# Substitutions in a minibinder against a Mannheimia haemolytica response regulator

The target was a response regulator transcription factor from Mannheimia haemolytica, possibly a single domain of it.

Target sequence: MDFLQKPASFEQLKQAIAQAEKVSEKAVKIREISQNYAKLTEKERNLVPLIMQGFTNKQIADKLAISVRTVEVHRANVMEKMQAESLAGLVQMIGELQY

Starting binder sequence: SREEEFERRLRILRESKEREAERELPGDPELIEAFKKIADILAKAAKQVLKDSPVDVDELVKIVKRRLKREIRPLKEAANN

Predicted complex (target, then binder):
């Protein structure tokens, strides 16, 4: 007997397979983001919480007692290493890590 | 019973595949846990198919086994990067 005859539970199996693929894709993505995050220097990582809170470069410079230019350099490095194309993309990536 | 046989074979299959994942994905606990979640999801759905149809236990075990083999592949590829 070909078990592919379609009881209602066959659709549940198809949905389970699709769910399994999403679990796999998410785990691979989170691992990639985590590897990129590990490439940040300590100074670069110190910016991440402030970026997540939405502070401007001037506010970050004041909070860290460094120049705005230094914040700009660290921020550019964070974007590059995290492979983020936008601030929103970076915020989403960091949110998935739950650092 | 048919259901008892399926439960036993599925437990053996899951234990074997989850141990394989632990061996092949060392240092990646998130990938190992993803595989275990996948195995649990597939096992629950397969038990429902067995309950709702006259499917042969051996054939259903083969389908779950084949699917688990397919699901570990992208995790292994990610772990090797």

All structures and binding changes were computed, and none was measured in the laboratory.

## S53D/E71D

S53D/E71D modified the starting binder, the first template, and its predicted affinity fell sharply. Binder loop residue S53 had touched target P7, while E71 in helix 3 had sat near the like-charged target E21. Aspartate retained that negative charge, but the candidate could not be placed reliably, so its contacts were unknown.

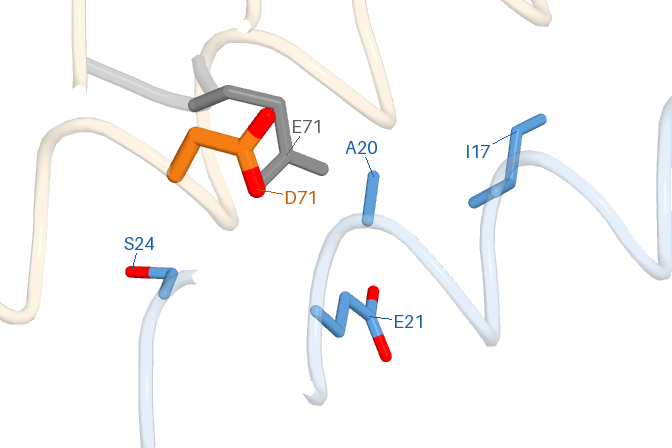
E71D overlaid on the template's pose, with the old side chain gray, the new one orange and target I17, A20, E21 and S24 blue. Here and below, any dashes link polar atoms that lie close in one sampled model; some don't hold up in repeat predictions, and the text doesn't count them.

## L75Y/A79G

The model suggested that L75Y/A79G greatly loosened binding. In binder helix 3, L75 had rested against target S24, and the A79 backbone had hydrogen-bonded to target R31. No dependable complex emerged. Tyrosine may have been too bulky, or glycine may have frayed the helix end.

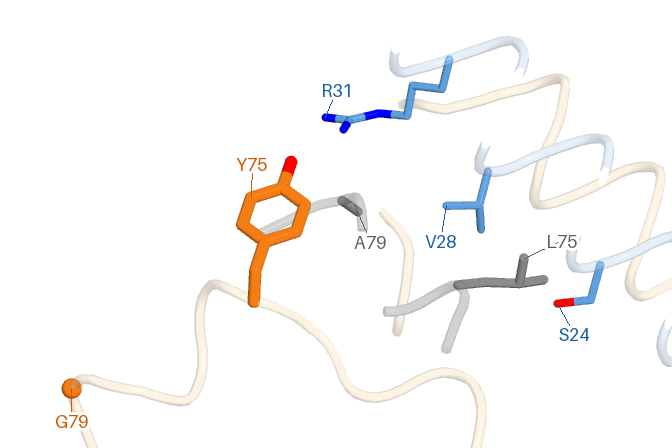
L75Y/A79G overlaid on the template's pose, with target S24, V28 and R31.

## I38F/A45V/D52G/L60N

I38F/A45V/D52G/L60N was expected to weaken the complex substantially. Along binder helix 2, I38 had met target A20, V23 and S24, A45 had met target L13, and D52 target S9. Binder L60 had no persistent target contact. Larger side chains at 38 and 45 could have crowded the interface, but the binding mode was unresolved and no substitution could be singled out.

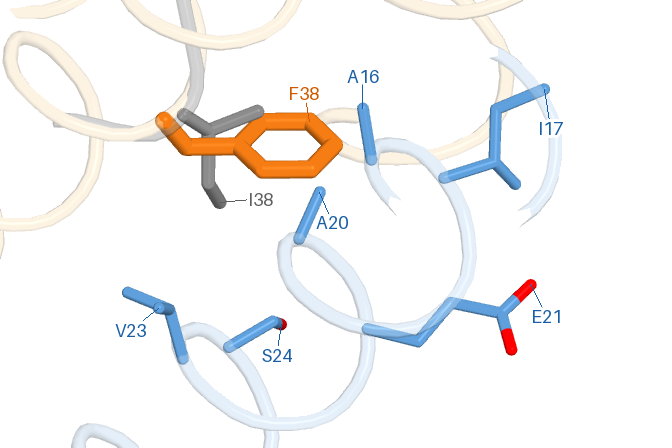
I38F overlaid on the template's pose, with target A16, I17, A20, E21, V23 and S24.

## A45R/A78T

The binder bearing A45R/A78T was predicted to engage the target far less tightly than the template. Binder A45 had lain against target L13, and A78 against target V28, with a backbone hydrogen bond to target R31. The candidate's position was uncertain. A long, charged arginine plausibly suited the leucine surface poorly, and threonine favors helices less than alanine does.

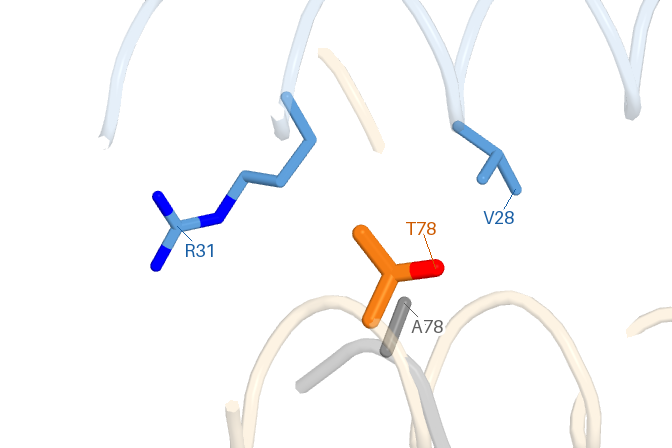
A78T with target V28 and R31.

## D28P/A79G

D28P/A79G looked like a large step backward in predicted binding. Both binder positions had held target R31, loop residue D28 through a salt bridge and A79 through its backbone. Proline cannot form that salt bridge, which may have contributed, although no trustworthy arrangement was obtained.

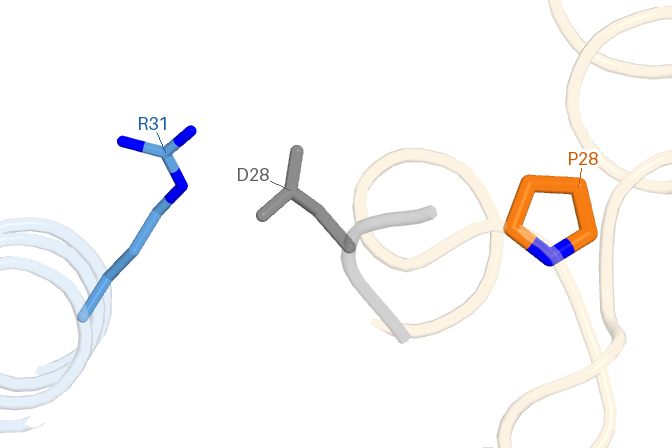
D28P overlaid on the template's pose, with target R31.

## D28E/I63L

With D28E/I63L, computed affinity dropped steeply. Glutamate preserved the charge that binder D28 had presented to target R31, and I63 in helix 3 had made no lasting target contact. The complex was poorly defined, and the earlier contacts did not explain the loss.

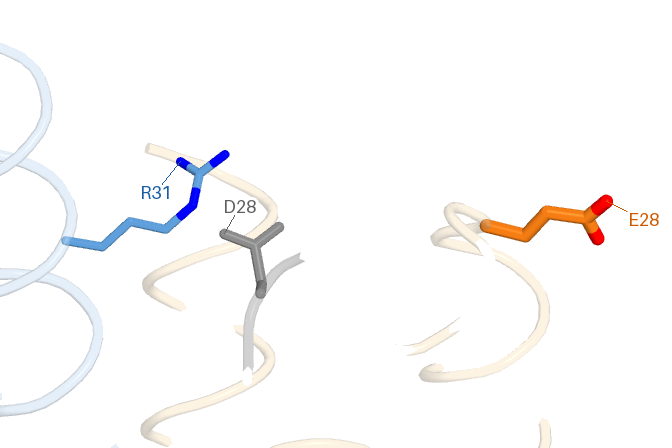
D28E overlaid on the template's pose, with target R31.

## L42D/A46E/Q48E/V49N

Modeling indicated that L42D/A46E/Q48E/V49N made binding much looser. In binder helix 2, L42 had contacted target I17, Q48 target S9, and V49 target S9 and L13, while A46 had grazed target L13. No reliable placement was found. Three new acids and an amide probably matched this largely nonpolar surface badly, since burying polar groups costs them their water.

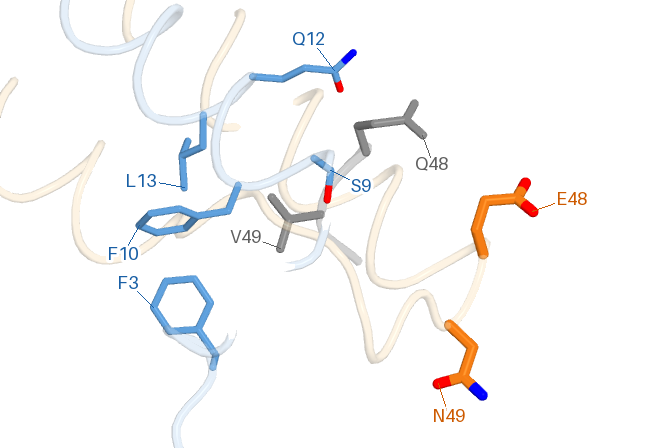
V49N/Q48E overlaid on the template's pose, with target F3, S9, F10, Q12 and L13.

## L31F/Q48M/A78M/A79E

A much weaker complex was expected from L31F/Q48M/A78M/A79E. Binder L31, A78 and A79 had gathered around target A27, V28 and R31, while Q48 had met target S9. Enlarging all three residues in that cluster may have overfilled it, but the candidate's orientation remained undetermined.

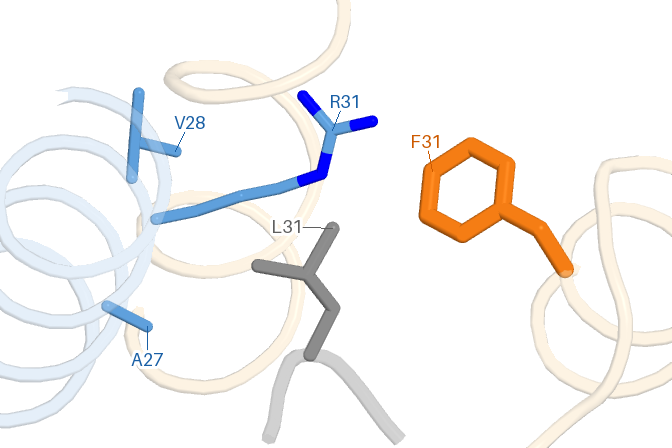
L31F overlaid on the template's pose, with target A27, V28 and R31.

## Q48E/E71K

The candidate carrying Q48E/E71K was predicted to bind far less tightly. Binder Q48 had touched target S9, and lysine at 71 reversed the charge beside target E21. That reversal might have seemed favorable, yet no credible complex formed. Its effect could not be separated from that of the new acid at 48.

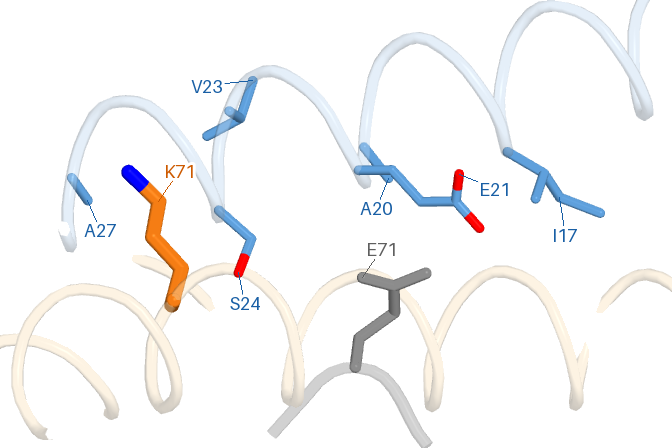
E71K overlaid on the template's pose, with target I17, A20, E21, V23, S24 and A27.

## L42I/A46G

L42I/A46G appeared to be a setback for predicted binding. Binder L42 had leaned on target I17, and A46 had only brushed target L13. The new contacts could not be established. Isoleucine branches closer to the backbone and glycine destabilizes helices, so either might have disturbed helix 2.

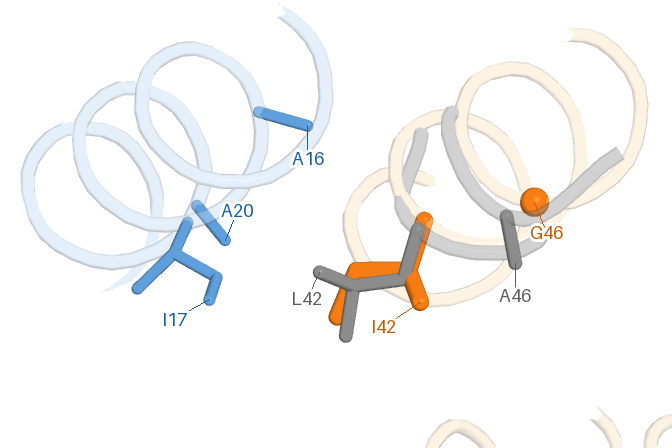
L42I/A46G with target A16, I17 and A20.

## I41Q/V55L

On introduction of I41Q/V55L, predicted affinity fell markedly. Binder I41 had covered target A16 and Q19, whereas loop residue V55 had no stable target contact. Glutamine may have offered the alanine a poorer nonpolar partner, though the modeled placement was too uncertain to confirm this.

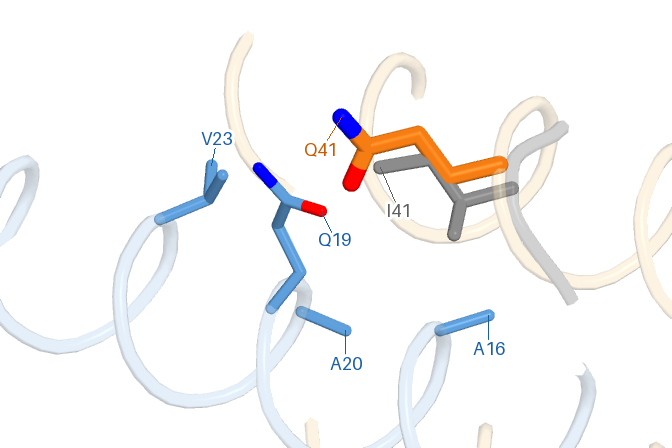
I41Q with target A16, Q19, A20 and V23.

## E30Y/V49Y/D52N/L60E

The model suggested that E30Y/V49Y/D52N/L60E loosened binding severely. Binder E30 had skimmed target A27 and I30, V49 had met target S9 and L13, and D52 target S9. The candidate settled in no clear position. Charge at binder position 60, which lacked steady target contact, may have disrupted the fold, but no substitution was isolated.

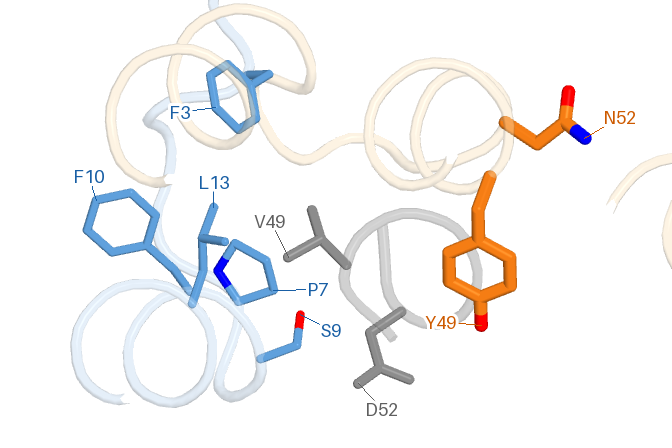
V49Y/D52N overlaid on the template's pose, with target F3, P7, S9, F10 and L13.

## A46V/L60Q

A46V/L60Q was expected to weaken the complex. Binder A46 had been marginal to target L13, and the candidate's interface was unresolved. Every candidate with a polar replacement for binder L60 had fared worse, consistent with a structural role for this leucine, although each had carried other substitutions.

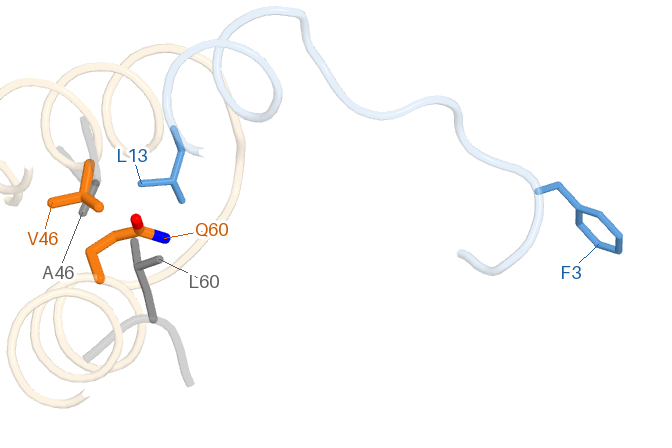
A46V/L60Q with target F3 and L13.

## E71N/P74F

The binder bearing E71N/P74F was predicted to engage the target more tightly, and became the template. In helix 3, N71 removed the like charge near target E21 and lightly touched target A20 and S24. Binder P74 had only grazed target S24 and V28, whereas F74 lay against target S24, E25 and V28. Binder L31 also gained target V28, and L42 gained target A20. Reduced repulsion, broader aromatic contact and removal of a helical proline could each have helped.

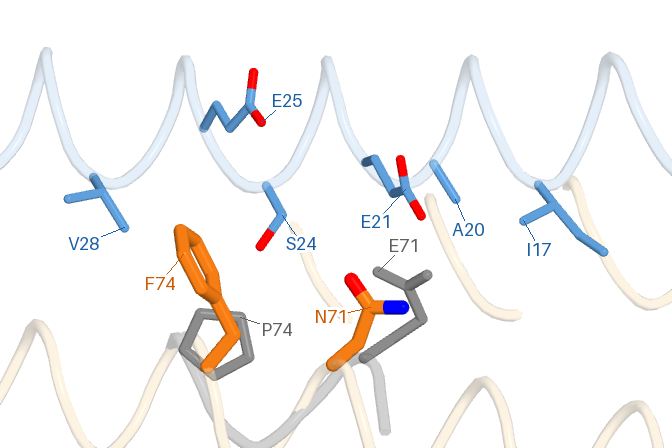
E71N/P74F with target I17, A20, E21, S24, E25 and V28.

## E30I/V49Y

E30I/V49Y looked like an improvement in predicted binding and was carried forward. Binder E30 had just reached target A27, but isoleucine settled against target A27, I30 and R31. Binder Y49 kept the valine's contacts with target S9, F10 and L13 and added target P7. Binder D52 also reached target P7 and hydrogen-bonded to target S9. Greater nonpolar coverage at the two ends of helix 2 was a plausible cause.

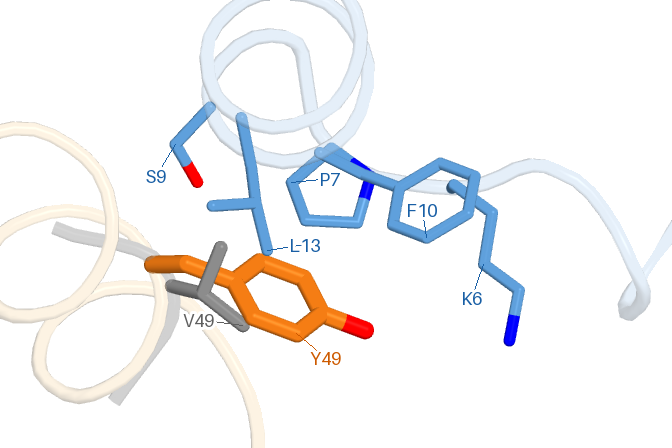
V49Y with target K6, P7, S9, F10 and L13.

## I30L/Y49V

With I30L/Y49V, computed affinity held about steady, and the template was retained. Binder L30 kept target A27 and I30 but lost target R31. Binder V49 kept target S9 and L13 but lost P7 and F10, and binder D52 also left target P7. These contacts therefore seemed dispensable, hinting that the previous gain owed more to a nonpolar residue at 30 than to the tyrosine.

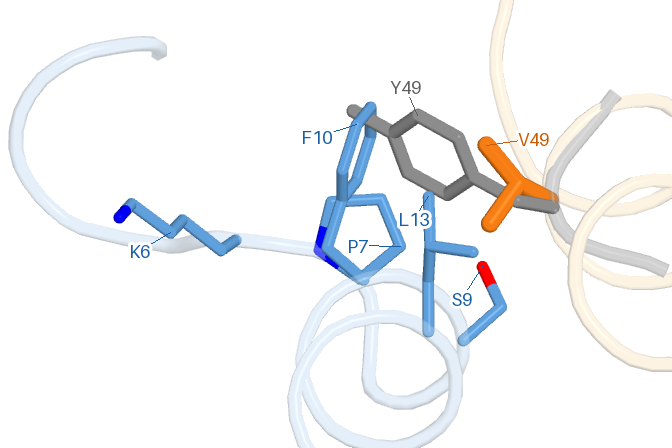
Y49V with target K6, P7, S9, F10 and L13.

## L31N/I38T

The modeled complex suggested that L31N/I38T loosened binding. Binder L31 had rested on target A27, V28 and R31, whereas asparagine only brushed A27 and R31. Binder T38 retained target A20 and V23 but lost S24, and binder I30 lost target R31. The more polar side chains apparently covered the target helix less well, and neither was kept.

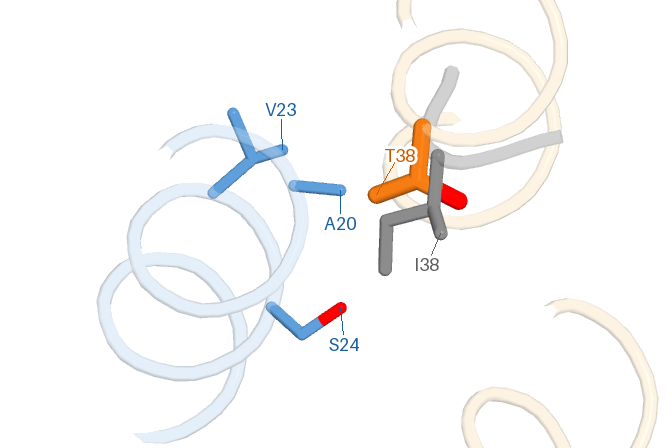
I38T with target A20, V23 and S24.

## D28E/S53T/R67A/R70K

D28E/S53T/R67A/R70K was expected to strengthen the complex, and it became the template. Binder E28 maintained the salt bridge to target R31, so glutamate was tolerated here. R67A gave up a salt bridge to target E21 and most contact with target I17, but binder K70 paired with E21, which R70 had hardly reached. Binder T53 lost the serine's faint contact with target P7, and binder Y49 and D52 also left it. The relocated salt bridge may have been better placed, though the contacts did not clearly explain the gain.

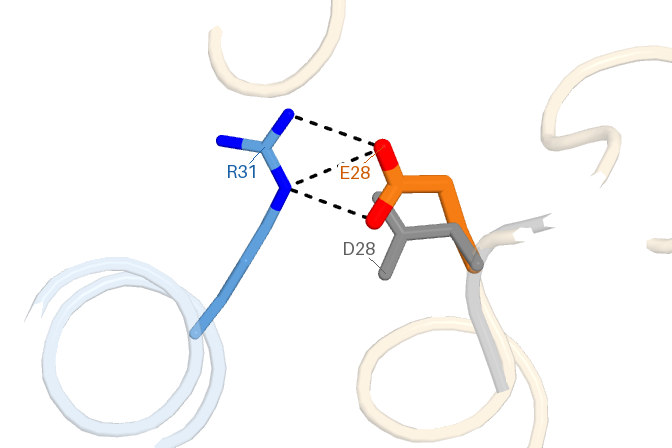
D28E with target R31.

## E28Q/N71F

The candidate carrying E28Q/N71F was predicted to bind less tightly than the template and was not kept. Binder Q28 exchanged the salt bridge to target R31 for a hydrogen bond. Binder N71 had by then contacted target A20 and hydrogen-bonded to target S24, whereas F71 touched target A20, E21 and S24 without that bond. The salt bridge from binder K70 to target E21 also disappeared, as did contacts from binder L42 to target A20 and binder F74 to target E25. The ring may have displaced its neighbors, but the lost charge at 28 could also have been responsible.

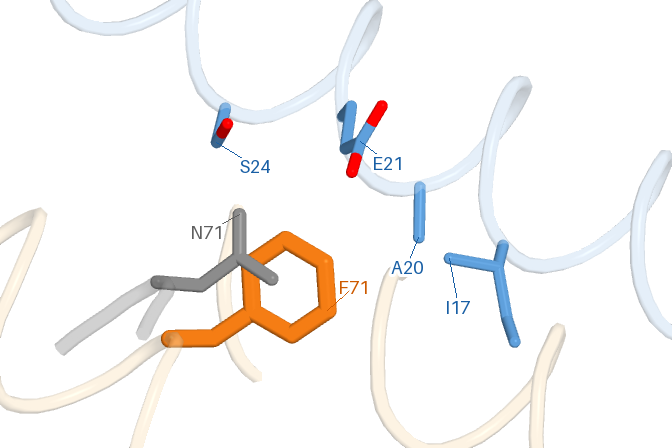
N71F with target I17, A20, E21 and S24.

## Final design

The best design carried D28E/E30I/V49Y/S53T/R67A/R70K/E71N/P74F. It was predicted to bind far better than the starting binder, with a confidently modeled interface.

Final binder sequence: SREEEFERRLRILRESKEREAERELPGEPILIEAFKKIADILAKAAKQYLKDTPVDVDELVKIVKRALKKNIRFLKEAANN

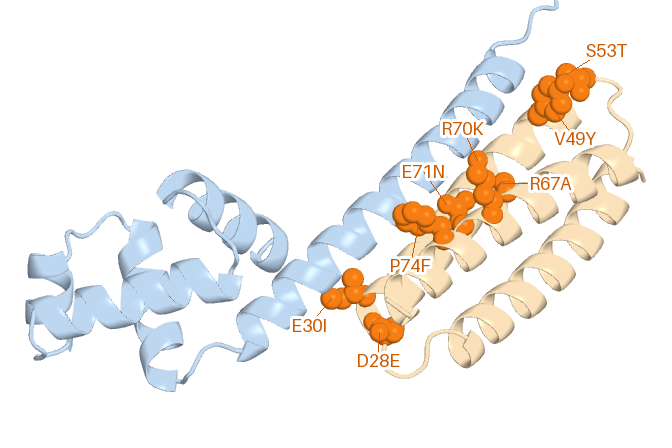
The final complex, with the target pale blue, the binder pale orange and side chains differing from the start as orange spheres.

## What the predictions favored

The predictions favored a nonpolar stripe along binder helix 2, laid against the target helix running from S9 to R31. Aliphatic residues at binder 30 and 31 covered the region around target A27. Binder I38, I41 and L42 covered target A16, I17, A20, V23 and S24, and the small A45 faced target L13. Tyrosine or valine served at binder 49, beside target S9 and L13. In helix 3, F74, L75 and the small A78 met target S24, E25 and V28.

The favored polar contacts were an acid at binder 28 and the backbone of A79 for target R31, lysine at binder 70 for target E21, and a compact, neutral hydrogen-bonding residue at binder 71 for target S24. Contact with target P7 appeared unnecessary.

Because substitutions were always combined, the cautions remained inferences. The predictions argued against polar residues in the nonpolar stripe or at binder 60, glycine in the helices, larger side chains at 45 and 78, and charge or bulk at 71.